# Fitting a minibinder to a KTSC domain

How does a small helical protein cover a patch of aromatic side chains while also satisfying the charged and polar groups around it? That is the problem posed by this site on a KTSC domain-containing protein from Comamonadaceae. Phenylalanines and tyrosines lie among lysines, an arginine and loop glutamines, and any polar group that gives up water to a binder needs something in return.

The target sequence: MPVTTSAPAARTDEAELIVIAMKPVKSQQVASIGYDAGSKTLAVTFTRGPGTVYQYPGVDAKVHADFLAAESIGTFFGKHIKTRPFKKFAPPKAA

The starting minibinder, 65 residues long: SDEEEARALARELEALLERKRREGLPERLYRMGREVVRSARSPDSFYYFIIIAMIRDVAEAVEAA

A model of the two together, with the target as the first chain:
Amino acid sequence: MPVTTSAPAARTDEAELIVIAMKPVKSQQVASIGYDAGSKTLAVTFTRGPGTVYQYPGVDAKVHADFLAAESIGTFFGKHIKTRPFKKFAPPKAA
Amino acid sequence: SDEEEARALARELEALLERKRREGLPERLYRMGREVVRSARSPDSFYYFIIIAMIRDVAEAVEAA
């Protein structure tokens, strides 16, 4: 990613990780959930593995609210989220 | 089935882990992989689709190491 030393605030054609604030959740299988209402992108991480971030575009705010309120976050994920298109990203590394 | 897929992927990951360990795979990553392989033996059907995702993610990380 060769860029100048400028600090770009926005990139209109960058098709990479959307920066989404993640909240830890109580689940044996899902570690954290985040949501960006502007892009309708849901982000999920799991409790095992290397911390890969799964981003699901096209997720309505209602679906996100239902996900957080679900009695079983893992079950909801499997039925309503897992089958959607997604992109996955390695967790950001600290400098 | 998701169970059969998870078990097959776990066997592949286990073989990769053993090979990579002899090549100096970091201990944390090896233990992470072993944890996910063990998870594939769970009878809980909901764990299998998540387990498949975790196996693929660990395999990618182990391959890159």
């Amino acid at each position: 990613m060769p860029v100048t030393t400028s600090a770009p605030a926005a990139r209109t054609d960058e098709a990479e990780l959307i920066v989404i604030a993640m909240k830890p959740v109580k689940s044996q299988q899902v570690a954290s959930i985040g949501y960006d209402a502007g892009s309708k992108t849901l982000a999920v991480t799991f409790t095992r593995g290397p911390g890969t971030v799964y981003q699901y575009p096209g997720v309505d705010a209602k679906v996100h609210a239902d996900f957080l309120a679900a009695e079983s976050i893992g079950t909801f994920f499997g039925k309503h989220i897992k089958t959607r298109p997604f992109k996955k990203f390695a967790p950001p590394k600290a400098a | 089935s998701d169970e059969e897929e998870a078990r097959a992927l776990a066997r592949e990951l286990e073989a990769l882990l053993e090979r990579k360990r002899r090549e100096g795979l970091p201990e944390r990553l090896y233990r992470m992989g072993r944890e996910v392989v063990r998870s594939a033996r769970s009878p809980d059907s909901f764990y299998y689709f998540i387990i498949i995702a975790m196996i693929r993610d660990v395999a990618e990380a182990v391959e890159a190491a």

Every structure and binding outcome here is a computational prediction, with nothing measured.

In the starting model, the binder's third helix lies across target Phe46, Tyr54 and Phe77. Its second helix runs beside the target loop carrying Arg48, Gly49 and Pro50, and the loop between these helices approaches target Gln29. Each step makes one mutation in the parent sequence, meaning the best design so far, and only improvements are carried forward.

## Where the helices meet the target

The first step is S39L, and the variant's predicted grip on the target is far tighter than before. Binder Ser39, in the second helix, only grazes target Arg48, and leucine does the same, so the contacts do not explain the gain. Leucine favors helices more than serine does and may steady the binder's own fold. S39L joins the parent sequence.

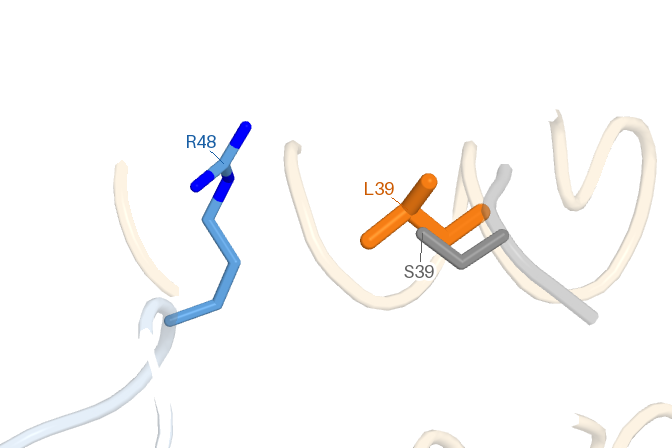
S39L beside target Arg48, with the old side chain in gray, the new one in orange and target residues in blue. Throughout, dashed lines are the polar contacts of just the one model drawn; some don't hold up in repeat predictions, and the text doesn't count them.

Next is D57E; relative to the parent sequence, predicted binding deteriorates sharply. From the third helix, binder Asp57 nestles against target Pro50, Thr52 and Tyr54, with a hydrogen bond to Tyr54 and a salt bridge to target Lys88. With glutamate, the model cannot place the binder reliably. The charge is unchanged, which suggests that one extra methylene pushes the carboxylate out of register with its partners.

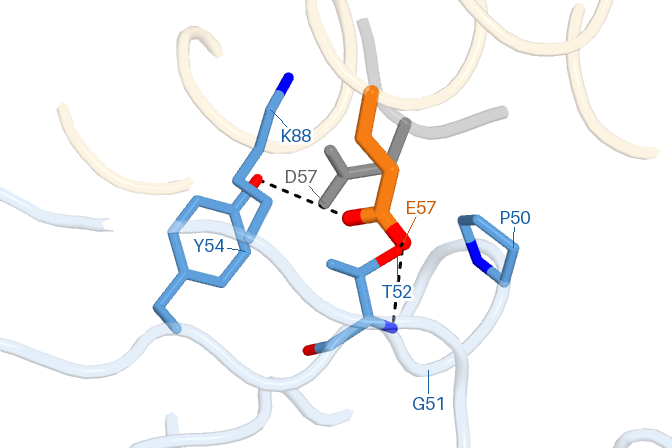
D57E with target Pro50, Gly51, Thr52, Tyr54 and Lys88.

If E35Y is introduced, the computed verdict is a severe impairment of binding. Binder Glu35, in the second helix, lies along target Arg48 and forms a salt bridge with it. Tyrosine can in principle stack against arginine, but no dependable bound structure emerges for this variant. Losing the negative charge is a likely cause.

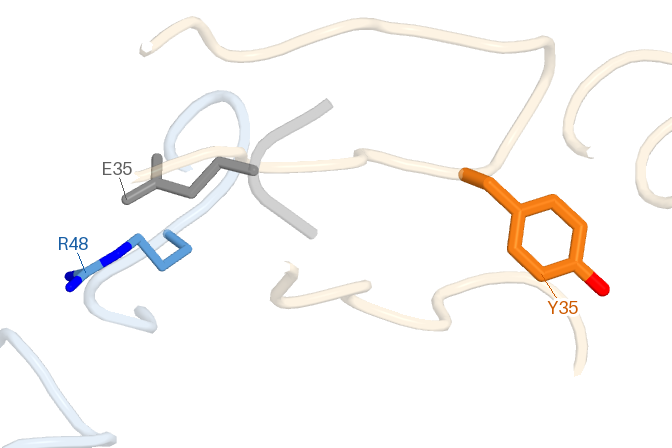
E35Y laid onto the parent's pose, next to target Arg48.

For M32K, the model expects binding to fall steeply. Binder Met32, also in the second helix, rests against target Gly49 and Pro50, while the lysine variant's position on the target is uncertain. Lysine is similarly long and flexible, but it ends in a charge, which probably suits a glycine and a proline ring less well than methionine's nonpolar tip.

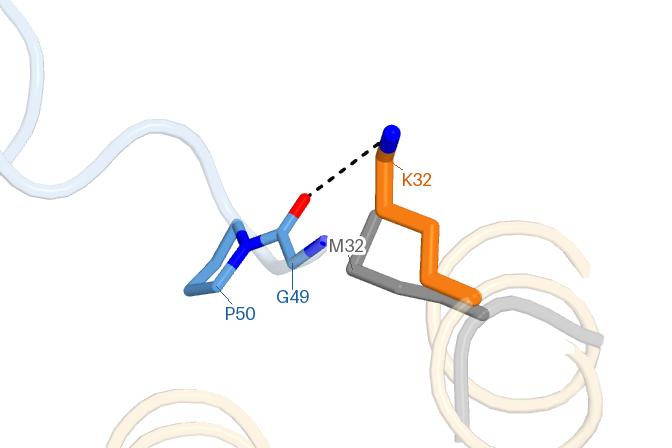
M32K with target Gly49 and Pro50.

## The connecting loop and the third helix

The Y47F variant's modelled grip is about as tight as before, so the parent sequence keeps its tyrosine. In the binder's loop, Tyr47 touches target Gln29, Gly74 and Thr75, makes a backbone hydrogen bond to Gln29 and also hydrogen bonds to Thr75. Phenylalanine preserves everything except the bond to Thr75. That bond seems to be worth little, perhaps because water serves the threonine equally well.

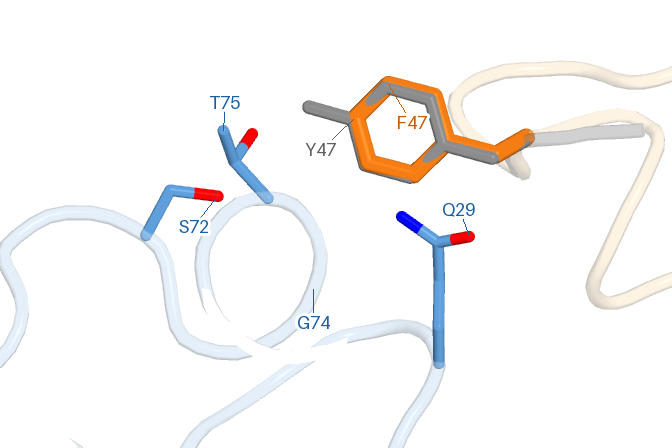
Y47F with target Gln29, Ser72, Gly74 and Thr75.

With R56N, predicted binding deteriorates relative to the parent sequence. Binder Arg56, in the third helix, only brushes target Lys88, and asparagine finds no lasting partner on the target. Elsewhere, binder Leu39 settles against target Arg48, while binder Ser45 loses a hydrogen bond to target Gln28. The cost may be indirect, since asparagine supports a helix much less well than arginine.

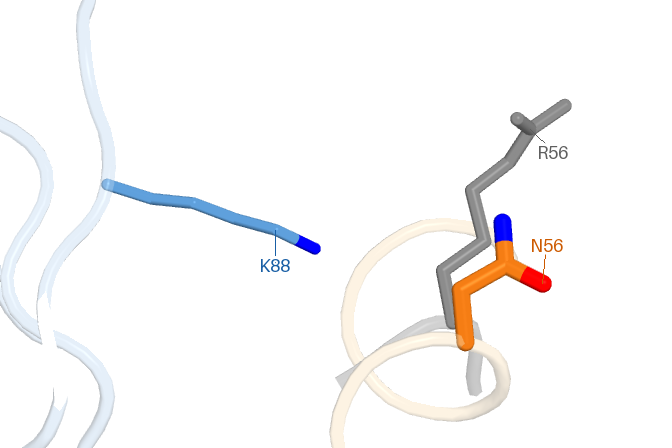
R56N beside target Lys88.

If F49P is introduced, the prediction is a large loss of binding. Binder Phe49, early in the third helix, leans on target Phe77, Gly78 and Lys82, whereas proline reaches only Lys82. Binder Tyr47 also shifts toward target Gly78 and Lys82, giving up its packing against Gln29 and Gly74 and its hydrogen bond to Thr75. Proline removes both an aromatic ring and a backbone NH, so it plausibly disturbs the nearby loop as well as the hydrophobic contact.

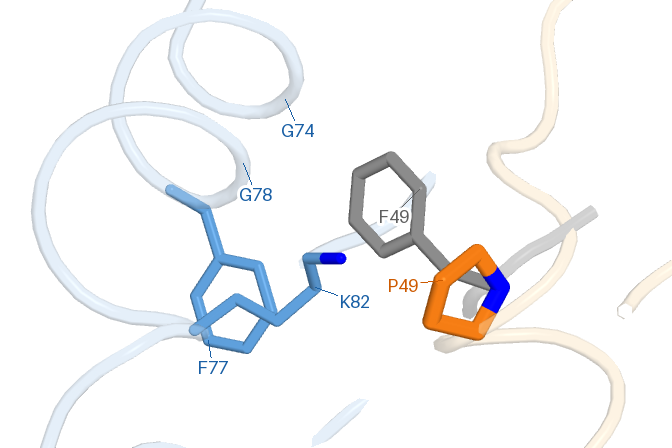
F49P with target Gly74, Phe77, Gly78 and Lys82.

For I50G, the model expects binding to drop a long way. Binder Ile50, next along the third helix, fits against target Gln29, Phe46 and Phe77, a natural setting for a branched hydrocarbon. The glycine variant yields no trustworthy complex. It presumably leaves those rings uncovered and loosens the helix too.

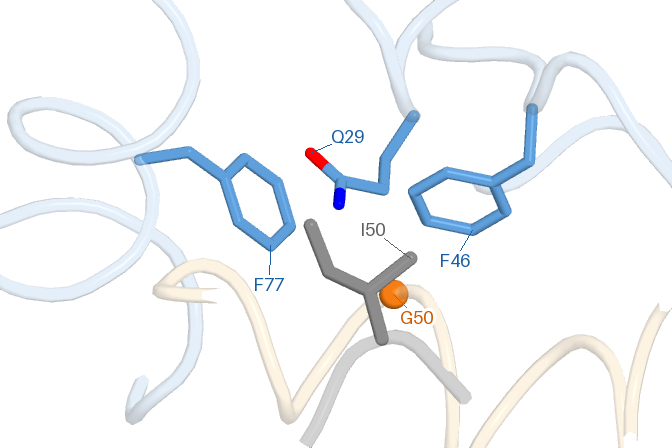
I50G with target Gln29, Phe46 and Phe77.

## Opposite the target's Arg48 and Lys88

The E35Q variant's predicted hold on the target is far looser than the parent's. Glutamine has nearly the shape of binder Glu35 and can still make hydrogen bonds, but it cannot form the salt bridge to target Arg48, and the model finds no convincing placement. Together with E35Y, this close substitution points to charge as the property that matters here.

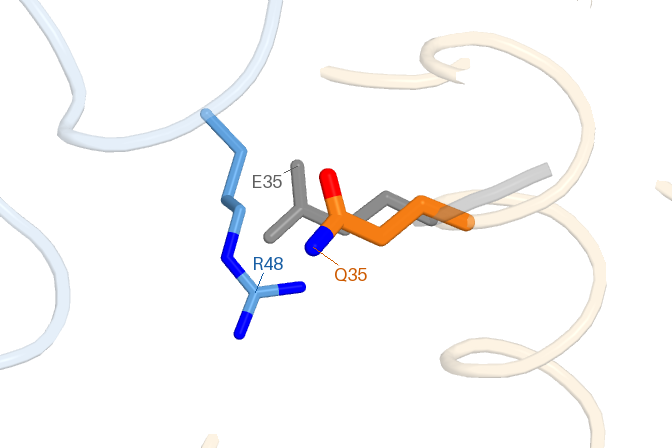
E35Q beside target Arg48.

The next step is D57W; against the parent sequence, computed binding worsens greatly. Tryptophan puts a bulky neutral ring where binder Asp57 hydrogen bonds to target Tyr54 and pairs with target Lys88. The resulting complex is too uncertain for new contacts to be read. Taken with D57E, this suggests that the position needs both a short side chain and a negative charge.

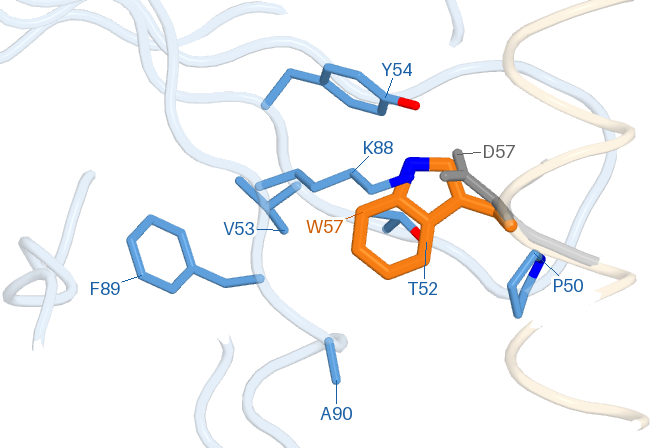
D57W laid onto the parent's pose, with target Pro50, Thr52, Tyr54, Lys88 and their neighbors.

## Along the target's glutamine and glycine-proline loops

If Y47D is introduced, the computed verdict for binding is improvement. Aspartate keeps the binder loop's backbone hydrogen bond to target Gln29, but gives up tyrosine's packing against target Gln29, Gly74 and Thr75 and the bond to Thr75. Lost contacts alone do not explain a gain. As with Y47F, the backbone bond survives, and a small acid may additionally suit the loop's shape or the charge of nearby target Lys82. The parent sequence now carries S39L and Y47D.

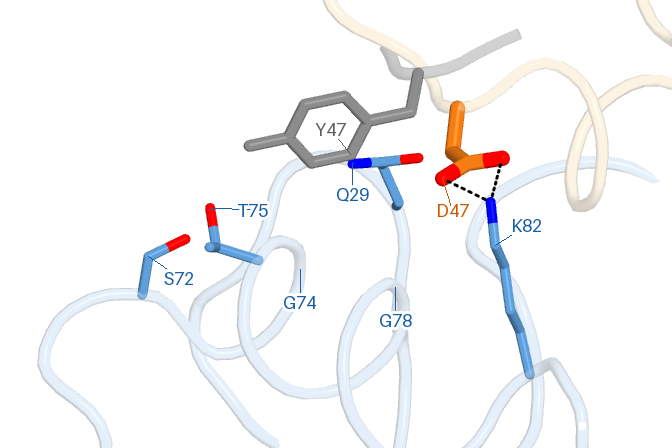
Y47D with target Gln29, Ser72, Gly74, Thr75, Gly78 and Lys82.

For F46Q, the model expects binding to fall. The binder's own Phe46, in the connecting loop, lies against target Gln28 and Gln29, which glutamine hardly reaches. Binder Ser45 loses its hydrogen bond to target Gln28, and binder Asp47 loses its backbone bond to target Gln29. Binder Arg38 also ends up near the like charge of target Arg48. The ring seems to brace the loop so that its neighbors can make their bonds.

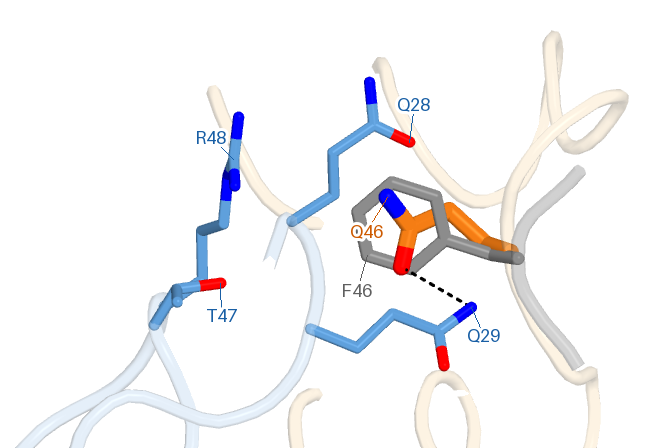
F46Q with target Gln28, Gln29, Thr47 and Arg48.

The M32F variant's grip is predicted to be much looser than before. Phenylalanine keeps this binder position hydrophobic, yet methionine's contact with target Gly49 and Pro50 gives way to a complex with no well-defined arrangement. Being nonpolar is apparently not enough, and a rigid ring may be unable to follow the target loop as a flexible chain can.

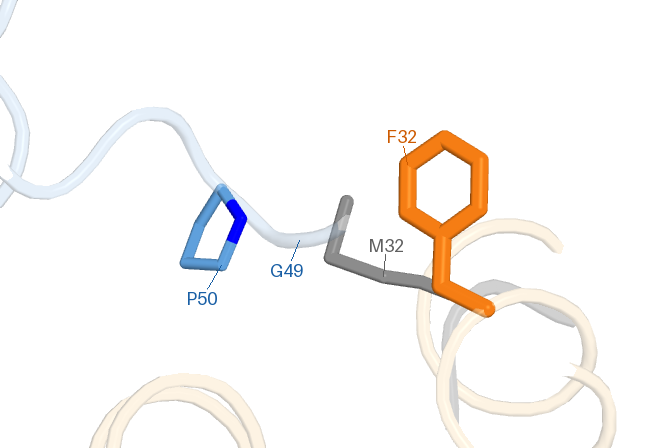
M32F with target Gly49 and Pro50.

With S45G, predicted binding improves on the parent sequence. Binder Ser45 hydrogen bonds to target Gln28, whereas glycine only skims Gln28 and Gln29. However, neighboring binder Asp44 gains a backbone hydrogen bond to Gln28. Glycine allows backbone angles that other residues resist, which may let the loop settle more comfortably against the target. S45G is carried forward with S39L and Y47D.

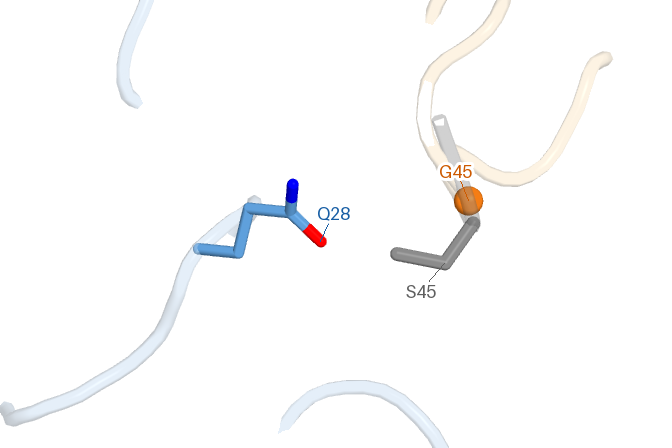
S45G beside target Gln28.

If F46Y is introduced, binding is expected to be impaired. Tyrosine retains binder Phe46's contacts with target Gln28 and Gln29, and adds hydrogen bonds to the Gln28 backbone and to target Thr47. The contacts therefore do not account for the loss. One possibility is that the new bonds fail to repay the cost of taking the hydroxyl out of water.

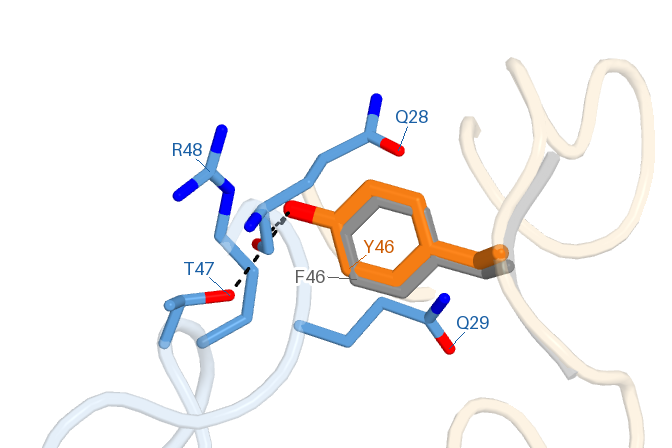
F46Y with target Gln28, Gln29, Thr47 and Arg48.

For M32H, the model expects binding to fall heavily. Histidine offers target Gly49 and Pro50 a shorter, stiffer and more polar side chain than binder Met32, and the variant cannot be positioned with any certainty. It may combine the drawbacks of a ring with those of a polar group.

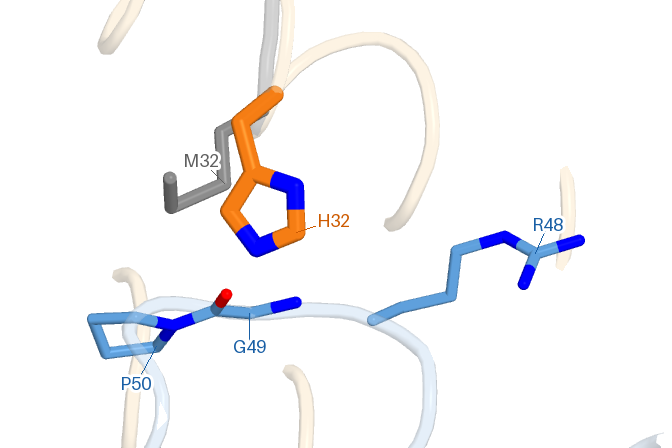
M32H laid onto the parent's pose, with target Arg48, Gly49 and Pro50.

M32K, now made in a parent sequence that includes Y47D and S45G, gives a looser predicted grip than that parent has. Binder Lys32 hydrogen bonds to the backbone of target Gly49, replacing methionine's snug contact with Gly49 and Pro50. Binder Phe46 gains a contact with target Arg48, while binder Ala53 loses one with target Tyr54. The penalty is milder than in the earlier M32K step, perhaps because the altered loop helps hold the binder in place, but methionine is still preferred.

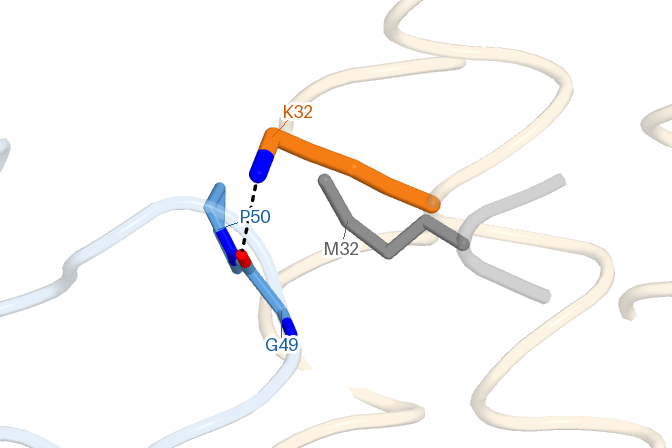
M32K in the later parent sequence, with target Gly49 and Pro50.

## The whole interface

The best design of the series carries S39L, Y47D and S45G: SDEEEARALARELEALLERKRREGLPERLYRMGREVVRLARSPDGFDYFIIIAMIRDVAEAVEAA

It is predicted to bind far better than the starting design, and its interface is modelled with confidence. In this complex, binder Asp47 forms a salt bridge with target Lys82, binder Phe49 touches target Phe77, Lys82 and Phe86, and binder Asp57 hydrogen bonds to target Thr52 as well as Tyr54.

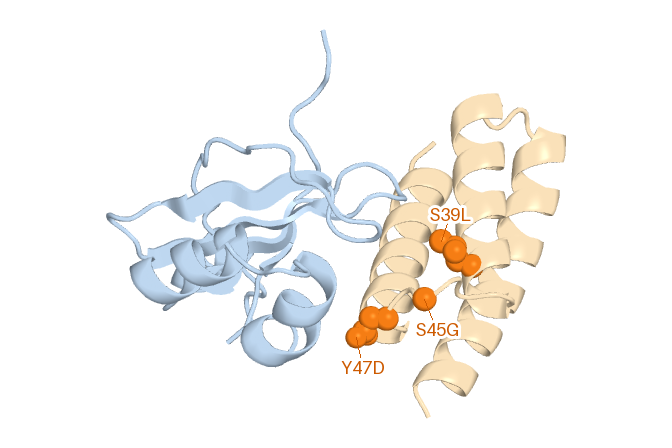
The final complex, with the target in pale blue, the binder in pale orange and side chains that differ from the start as orange spheres.

So what does this target want from a binder? The predictions favor a hydrophobic center, with binder Phe49 and Ile50 covering the target's phenylalanines, flanked by precisely placed acids. Binder Glu35 pairs with target Arg48, and the short Asp57 fits beside target Tyr54 and Lys88. At binder position 32, slim, flexible and nonpolar methionine suits target Gly49 and Pro50 better than lysine, phenylalanine or histidine. Binder Ala53, Met54, Val58, Glu60 and Ala61 extend the contact surface, though no step tests them.

In the binder's loop, the predictions favor glycine at 45, phenylalanine at 46 and aspartate at 47, with backbone hydrogen bonds to target Gln28 and Gln29. At the edge of the interface, they favor the helix-friendly binder residues Leu39 and Arg56, despite how little these touch the target. They argue against neutralizing the acid at 35, enlarging the one at 57, putting proline at 49 or glycine at 50, and making position 32 or 46 more polar, even when that adds a hydrogen bond.